# Side chains at an antibody interface with a DUF465 protein

The target is a DUF465 domain-containing protein from Eubacteriales: MCEMTDLERLAAYDRMYADLLREREQVLSNMERLRAAGKNRGVTYQQLLAQKLTVQNLIGRFEIYGIRET

The starting binder is an antibody Fv: VH: EVQLVQSGAEVKKPGSSVKVSCKASGGTFKKYAISWVRQAPGQGLEWMGGIFPIVGNTNYAQKFQGRVTITADESTSTAYMELSSLRSEDTAVYYCARAPFFFTGPDSDDPSWGQGTLVTVSS VL: NFMLTQPHSVSESPGKTVTISCTRSSGNILRSEVYWYQQRPGSAPTTVIYRDNNRPSGVPDRFSGSIDSSSNSASLTISGLKTEDEADYYCQSADIARLIGVFGGGTKLTVL

A model of the two together, with the target as the first chain:
């Protein structure tokens, strides 16, 4: 079993961060679709709000250490 | 269980500086954002800036940029706010506040506020 | 750069429900997190809602927070009003990780 190179490890962290940013955009898009359809008072919308808070905390863990979207 | 205890009231002359301390007890100091918020007499709350002690990064409201410096000393679990070039309109109660970010146990989840420090700027 | 607008005052009778709004002038309110603070005269603020809809320990469940993205606003709802709820209430839109925060102007709640 080969160890990851430093560059491979960096790329893995970068992908994780990028995937979190993409997930947030999808959550916000889904919330807007429900809002536009008048469905923003139901359980699904509340589940999306909870997911938004989770994803924002995960993104924030990168950003506290200076890793930011450029 | 985490408490924020601030330094005592101060009376200052225009043009001077003030440095207010905010000592945290309980919890893990570096797991929080510490914010500084002021309230002039009869007015609302005004955000000044904050620090993440774990990294030492800071950010300040535009209004205070260049006059405010926020620091933290992890060894004493104390944050500081220094405001320079004081004017009479800087008379206010200055609060520190803790915003939890890393949720790791029963004592780490609650945001909290210091008791406030009155700073009076007069001739 | 944005502002948060709150009503200057609201009033309601004991036992009833009140909702205090907090409207963000620009940028999507969902891209930050909303906090609500209660301040009684002569006292430091206390947090009643953090991160949109969470309650700190000791805050009664009759306090609730919500987001209405259609109006780019947040709301604090207090049901079963009690006279001790009479206070000033402030919202804050914050990005904690980037150390950014903006306060609303505050709302005086009167319980009659």

The site is mostly helical. It runs from Arg24, Glu25 and Leu28, past Lys52, Leu53 and Gln56, to Arg61, Glu63, Ile64 and Tyr65. Binder residues carry the prefix HC (heavy chain) or LC (light chain), and unprefixed residues belong to the target. Numbering is sequential along each chain and follows no antibody scheme.

All structures and binding effects here are predicted, not measured. Each candidate is built on and compared with the template, the best design so far.

## The helix from Lys52 to Tyr65

HC Phe101 lies against Asn57, Gly60, Arg61 and Ile64, with a backbone hydrogen bond to Asn57. LC Glu33 touches Leu53 and hydrogen-bonds to Gln56. What does HC Phe101→Asn / LC Glu33→His do?

Computed binding goes down sharply, and no reliable pose emerges. Losing either the ring or the carboxylate could be responsible.

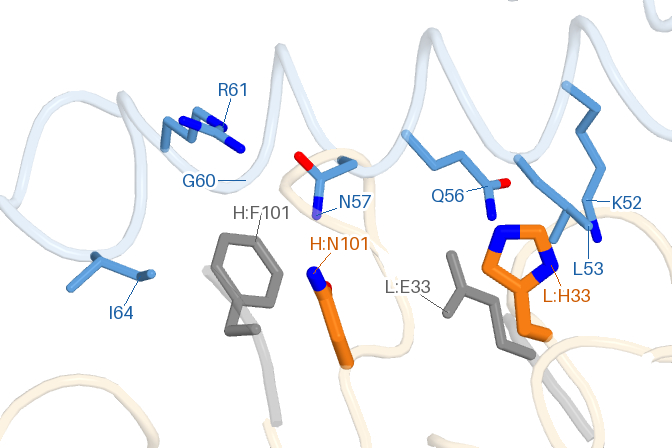
HC Phe101→Asn / LC Glu33→His, laid onto the template's pose near Gln56 and Ile64, with old side chains gray, new ones orange and target residues blue. Only one of the repeated predictions is pictured each time, with dashes for its possible hydrogen bonds; the text goes by what most predictions agree on, which may be fewer bonds.

HC Val55 contacts Ile64 and Tyr65, while LC Asn54 grazes Leu53. How does HC Val55→Trp / LC Asn54→Phe fare?

It comes out behind in the prediction. The tryptophan keeps only Tyr65, the phenylalanine still hardly reaches Leu53, and LC Arg51 stops packing against Leu53. The added bulk apparently finds little to fill.

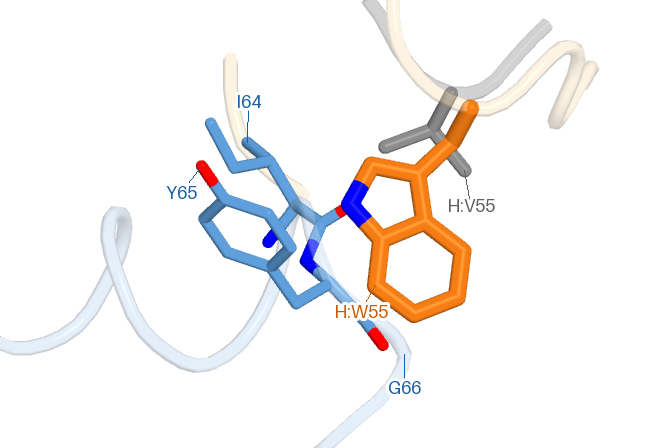
HC Val55→Trp beside Ile64 and Tyr65.

HC Phe52 rests on Ile64, and LC Asp52 touches Leu53 and forms a salt bridge with Lys52. What follows from HC Phe52→Val / LC Asp52→Leu?

The modelled interface deteriorates badly, leaving the binder's position uncertain. Leucine cannot pair with a lysine's charge, and valine may be too short to cover Ile64.

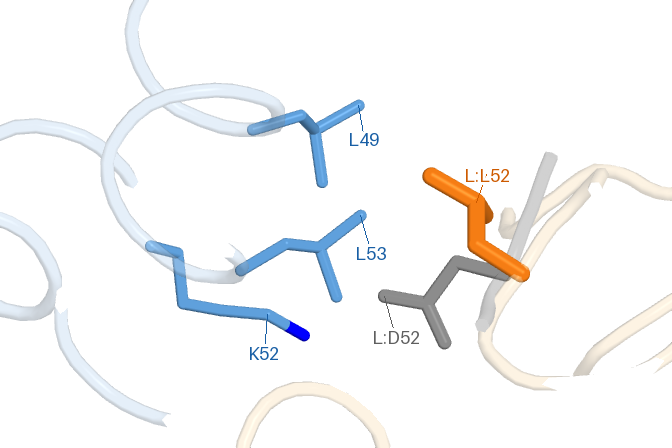
LC Asp52→Leu beside Leu49, Lys52 and Leu53.

Consider again HC Phe101, spanning Asn57 to Ile64, and LC Glu33, bonded to Gln56. Does HC Phe101→Ile / LC Glu33→Asp help or hurt?

It is expected to hurt greatly, and gives no dependable pose. Aspartate keeps the charge but is one carbon shorter, so it may miss Gln56. The isoleucine's share cannot be separated here.

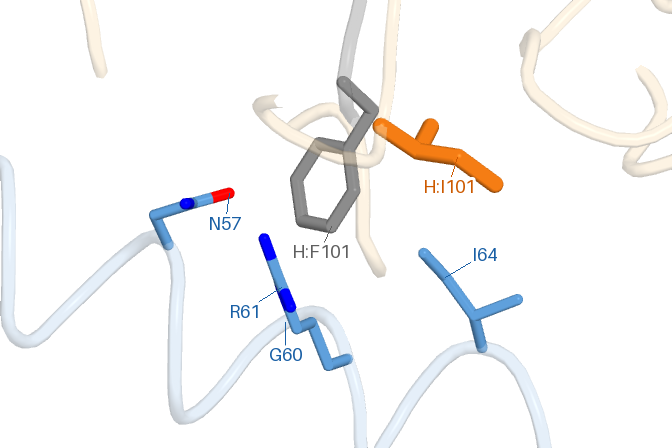
HC Phe101→Ile beside Asn57, Arg61 and Ile64.

HC Phe52 covers Ile64, and LC Asp95 sits near the likewise negative Glu63. What about HC Phe52→Leu / LC Asp95→Asn?

Computed binding goes up, and both edits enter the template. Leucine keeps the Ile64 contact, asparagine has no steady partner, and HC Phe101 stops packing against Asn57. Relief of charge repulsion is a plausible reason, though neither edit is tested alone.

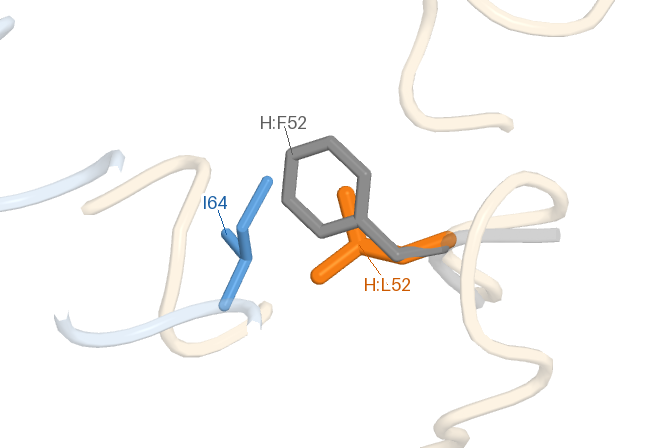
HC Phe52→Leu beside Ile64.

## CDR-L1, CDR-H3 and their neighbours

HC Phe101 now covers Gly60, Arg61 and Ile64, while LC Leu30 nestles among Leu28, Met31 and Lys52. How does HC Phe101→Met / LC Leu30→Ile compare?

This candidate is expected to be a weaker binder. Both positions keep their backbone hydrogen bonds, but methionine packs only against Ile64 and isoleucine only against Leu28. The thinner packing may explain the drop.

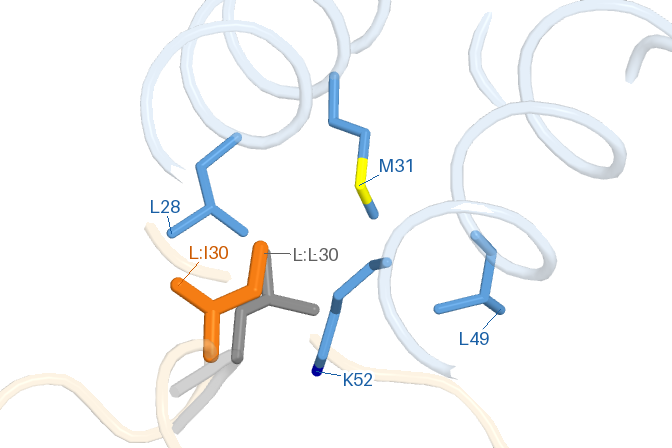
LC Leu30→Ile beside Leu28, Met31 and Lys52.

HC Phe103 skims Arg61. LC Arg31 lies on Leu28 and forms a salt bridge with Glu25, close to the positive Arg24. What happens with HC Phe103→Tyr / LC Arg31→Asn?

It falls far behind in the prediction, with no settled placement. Losing the Glu25 bridge seems the likelier cause, although the added hydroxyl could contribute.

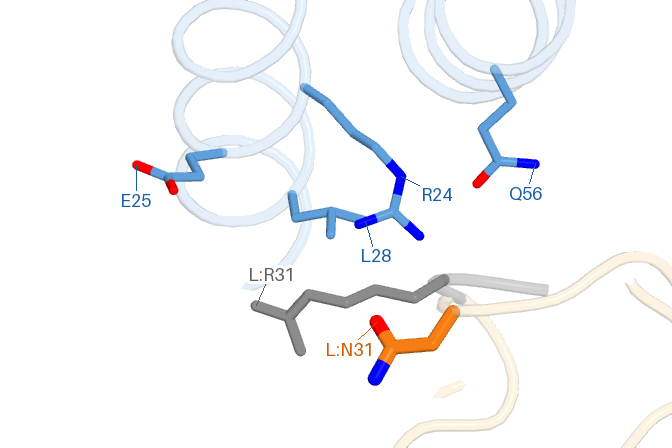
LC Arg31→Asn beside Arg24, Glu25 and Leu28.

HC Val55 touches Tyr65 in this template, and HC Phe103 only brushes Arg61. What is the effect of HC Val55→Ala / HC Phe103→Glu?

Computed binding holds about level, and the template stays. Alanine scarcely reaches Ile64 and glutamate makes no lasting contact, which suggests that neither original side chain carries much of the interface.

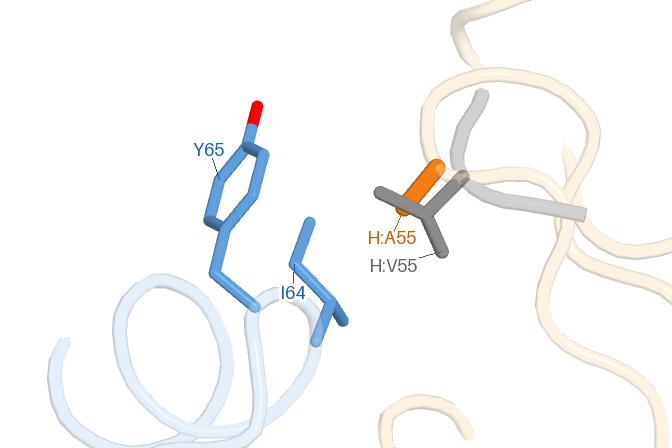
HC Val55→Ala beside Ile64 and Tyr65.

LC Ser32 bonds to Lys52 through its backbone, and LC Glu33 meets Leu53 and Gln56. Where does LC Ser32→Gln / LC Glu33→Met land?

It lands far behind in the prediction, without a trustworthy pose. Methionine cannot reproduce the carboxylate's hydrogen bond, and glutamine may crowd the loop.

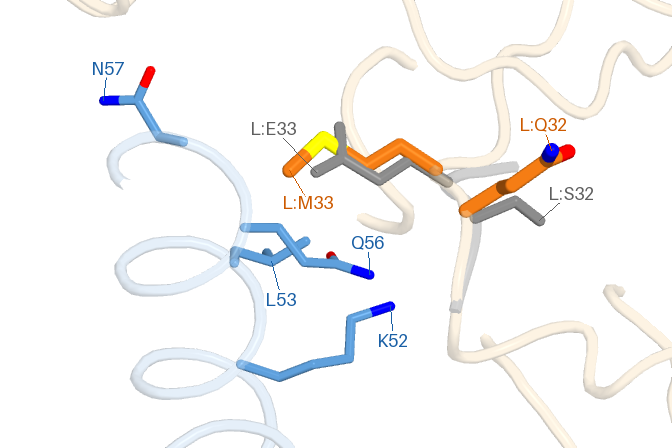
LC Ser32→Gln / LC Glu33→Met beside Lys52, Leu53 and Gln56.

HC Phe101 and HC Phe102 both lean on Arg61, the former also on Gly60 and Ile64. What comes of HC Phe101→Ser / HC Phe102→Leu?

Computed binding goes down steeply, and the complex is poorly defined. A small, polar serine probably leaves Ile64 exposed, and removing the neighbouring ring may add to the cost.

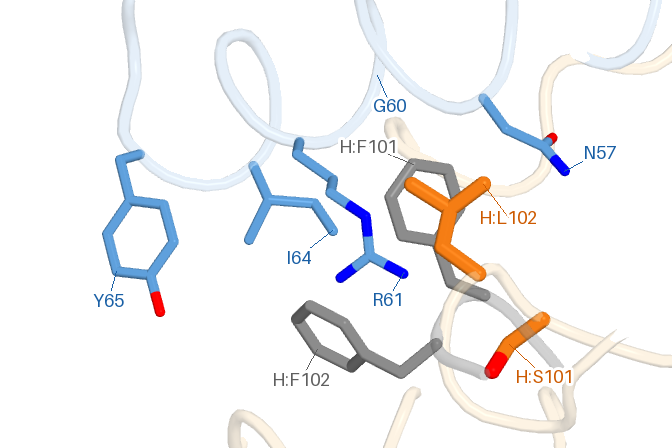
HC Phe101→Ser / HC Phe102→Leu beside Arg61 and Ile64.

## Around Lys52 and Ile64

With HC Phe102 against Arg61 and LC Asp52 paired with Lys52, what does HC Phe102→Met / LC Asp52→Tyr bring?

A much weaker binder is expected, and no convincing pose appears. Tyrosine, like leucine before it, removes the charge facing Lys52, a likely contributor.

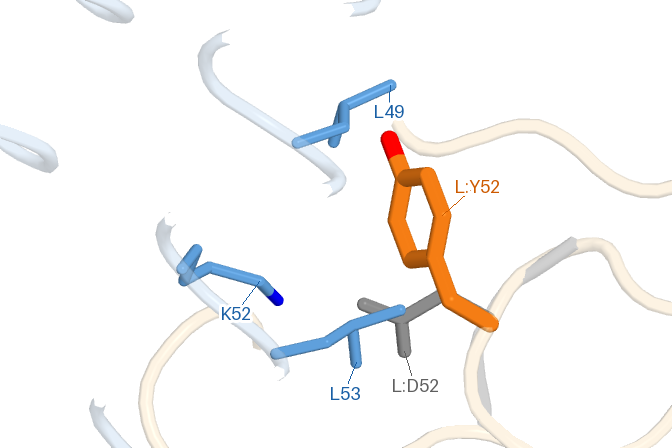
LC Asp52→Tyr beside Leu49, Lys52 and Leu53.

HC Val55 contacts Tyr65, and LC Glu33 accepts a hydrogen bond from Gln56. How does HC Val55→Ile / LC Glu33→Lys perform?

The modelled interface deteriorates severely, and its contacts cannot be assigned. Reversing the charge beside Gln56 is a more probable cause than adding one carbon to valine.

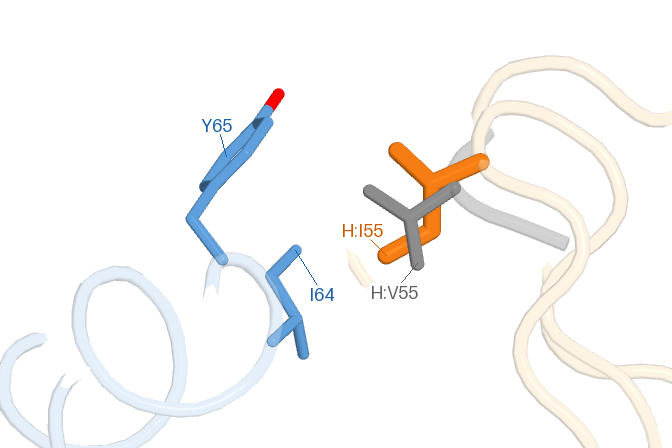
HC Val55→Ile, laid onto the template's pose beside Ile64 and Tyr65.

HC Leu52 sits on Ile64, while HC Phe103 is at the fringe of Arg61. Does HC Leu52→Lys / HC Phe103→Trp change matters?

The pair is expected to hurt badly. Yet lysine keeps Ile64 and bonds to the Glu63 backbone, while tryptophan grazes Asn57. HC Ile54 also gains Tyr65, and LC Ser69 bonds to Tyr45. These contacts do not explain the loss, though partly burying a charge might.

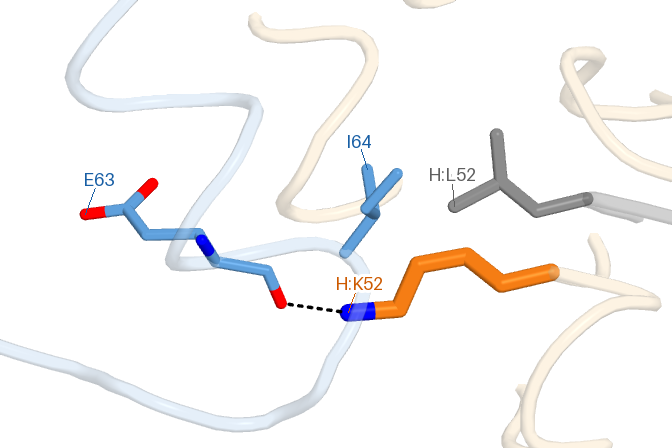
HC Leu52→Lys beside Glu63 and Ile64.

Return to HC Phe102 on Arg61 and the bridge from LC Asp52 to Lys52. What results from HC Phe102→Leu / LC Asp52→Glu?

Computed binding goes down. Leucine still meets Arg61, and glutamate keeps the bridge while adding Leu49 and Leu53, so the contacts offer no clear reason.

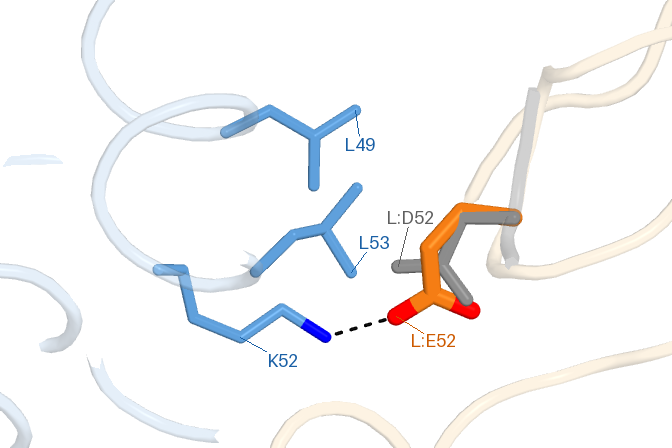
LC Asp52→Glu beside Leu49, Lys52 and Leu53.

HC Val55 borders Tyr65, and LC Glu33 engages Leu53 and Gln56. How does HC Val55→Met / LC Glu33→His turn out?

It comes out far behind in the prediction and cannot be placed reliably. Every candidate replacing LC Glu33 shares this fate, whatever the partner edit, which suggests that glutamate's length and charge both matter.

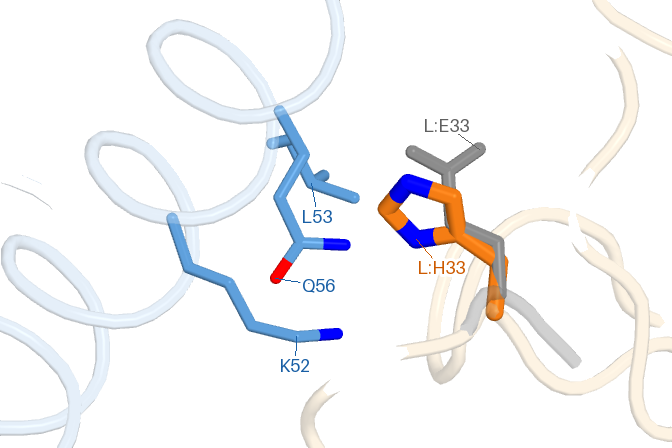
LC Glu33→His beside Lys52, Leu53 and Gln56.

## Backbone contacts along the site

HC Phe101 covers Gly60, Arg61 and Ile64, and its backbone bonds to Asn57, as that of LC Ser32 does to Lys52. What does HC Phe101→Ile / LC Ser32→Ala do?

The modelled interface improves, and this candidate becomes the template. Isoleucine touches only Ile64, while the alanine's backbone bonds to both Lys52 and Gln56. The light-chain loop may sit more comfortably, though either edit could supply the gain. The earlier loss with this same isoleucine now points toward LC Glu33→Asp.

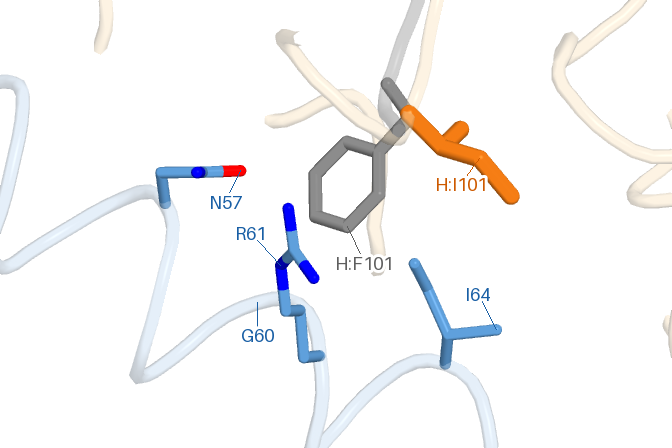
HC Phe101→Ile beside Gly60, Arg61 and Ile64.

HC Asn57 hardly reaches Ile64, whereas HC Ile101 presses against it. How does HC Asn57→Arg / HC Ile101→Leu fare?

It comes out ahead in the prediction, and both edits are carried forward. Arginine hydrogen-bonds to the Ile64 backbone, and leucine preserves the packing there. LC Arg98 now lies against Glu63, while LC Ala97 loses contact with Ile64. Arginine's reach may help, but its effect is not isolated.

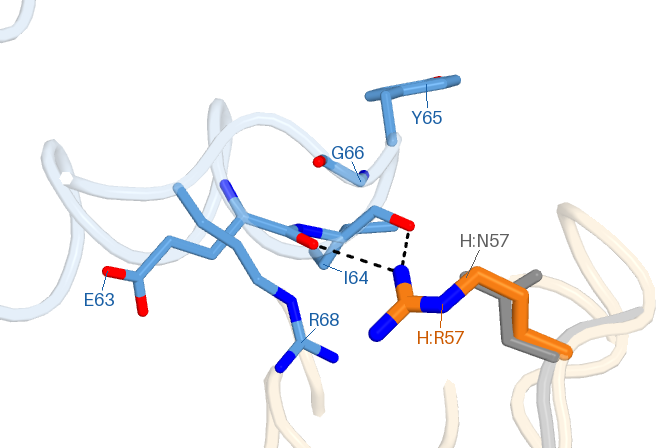
HC Asn57→Arg beside Glu63, Ile64 and Tyr65.

HC Val55 now contacts Ile64 and Tyr65, and LC Arg31 lies along Arg24 and Leu28 while bridging to Glu25. What follows from HC Val55→Asn / LC Arg31→Ala?

Computed binding goes down a long way. Asparagine bonds to the Ile64 backbone and the alanine's backbone to Arg24, but the salt bridge and both residues' packing disappear. Among other shifts, HC Leu52 and HC Arg57 let go of Ile64. The new hydrogen bonds apparently cannot repay these losses.

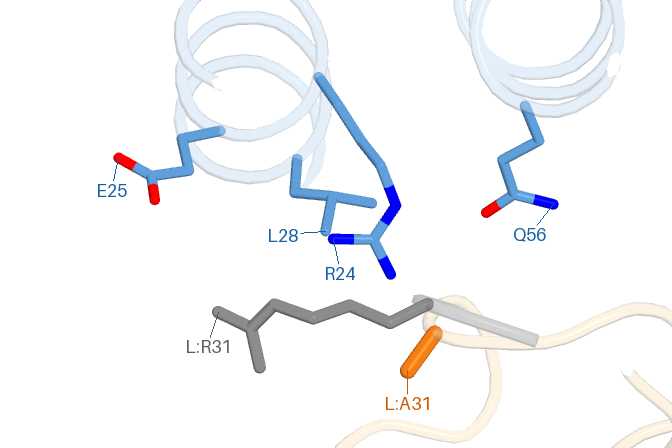
LC Arg31→Ala beside Arg24, Glu25 and Leu28.

## The whole interface

The best design carries HC Phe52→Leu / HC Asn57→Arg / HC Phe101→Leu / LC Ser32→Ala / LC Asp95→Asn. It is expected to be a much stronger binder than the start, and its interface is modelled with confidence.

Its sequence is: VH: EVQLVQSGAEVKKPGSSVKVSCKASGGTFKKYAISWVRQAPGQGLEWMGGILPIVGRTNYAQKFQGRVTITADESTSTAYMELSSLRSEDTAVYYCARAPLFFTGPDSDDPSWGQGTLVTVSS VL: NFMLTQPHSVSESPGKTVTISCTRSSGNILRAEVYWYQQRPGSAPTTVIYRDNNRPSGVPDRFSGSIDSSSNSASLTISGLKTEDEADYYCQSANIARLIGVFGGGTKLTVL

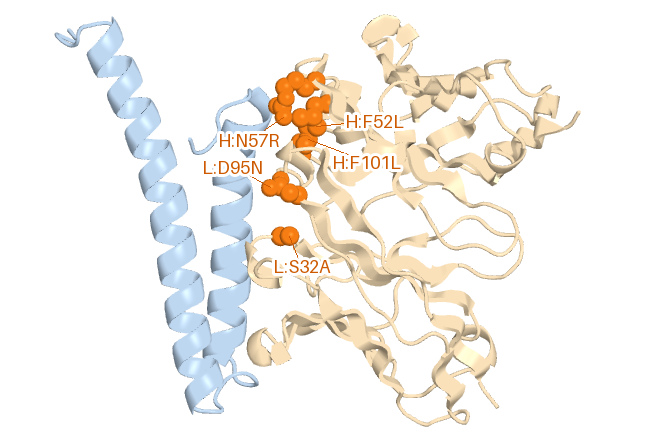
The final complex, with the target pale blue, the binder pale orange and side chains that differ from the start as orange spheres.

On the light chain, the predictions favor closely matched polar partners: LC Glu33 for Gln56, LC Asp52 for Lys52 and LC Arg31 for Glu25. Beside them they favor LC Leu30 against Leu28 and Met31, and a small residue at LC 32. Near Glu63, the preferred arrangement is a neutral LC 95 alongside the salt bridge from LC Arg98.

On the heavy chain, they favor nonpolar side chains at HC 52 and HC 101 around Ile64, with no need for rings. HC Arg57 reaches that residue's backbone, and HC Phe102 stays against Arg61. HC 55 and HC 103 tolerate some change.

Because the edits come in pairs, these assignments are inferences. With that caution, the predictions argue against replacing LC Glu33, removing the charges that face Lys52 or Glu25, putting polar side chains at HC 52 or HC 101, and adding bulk at HC 55.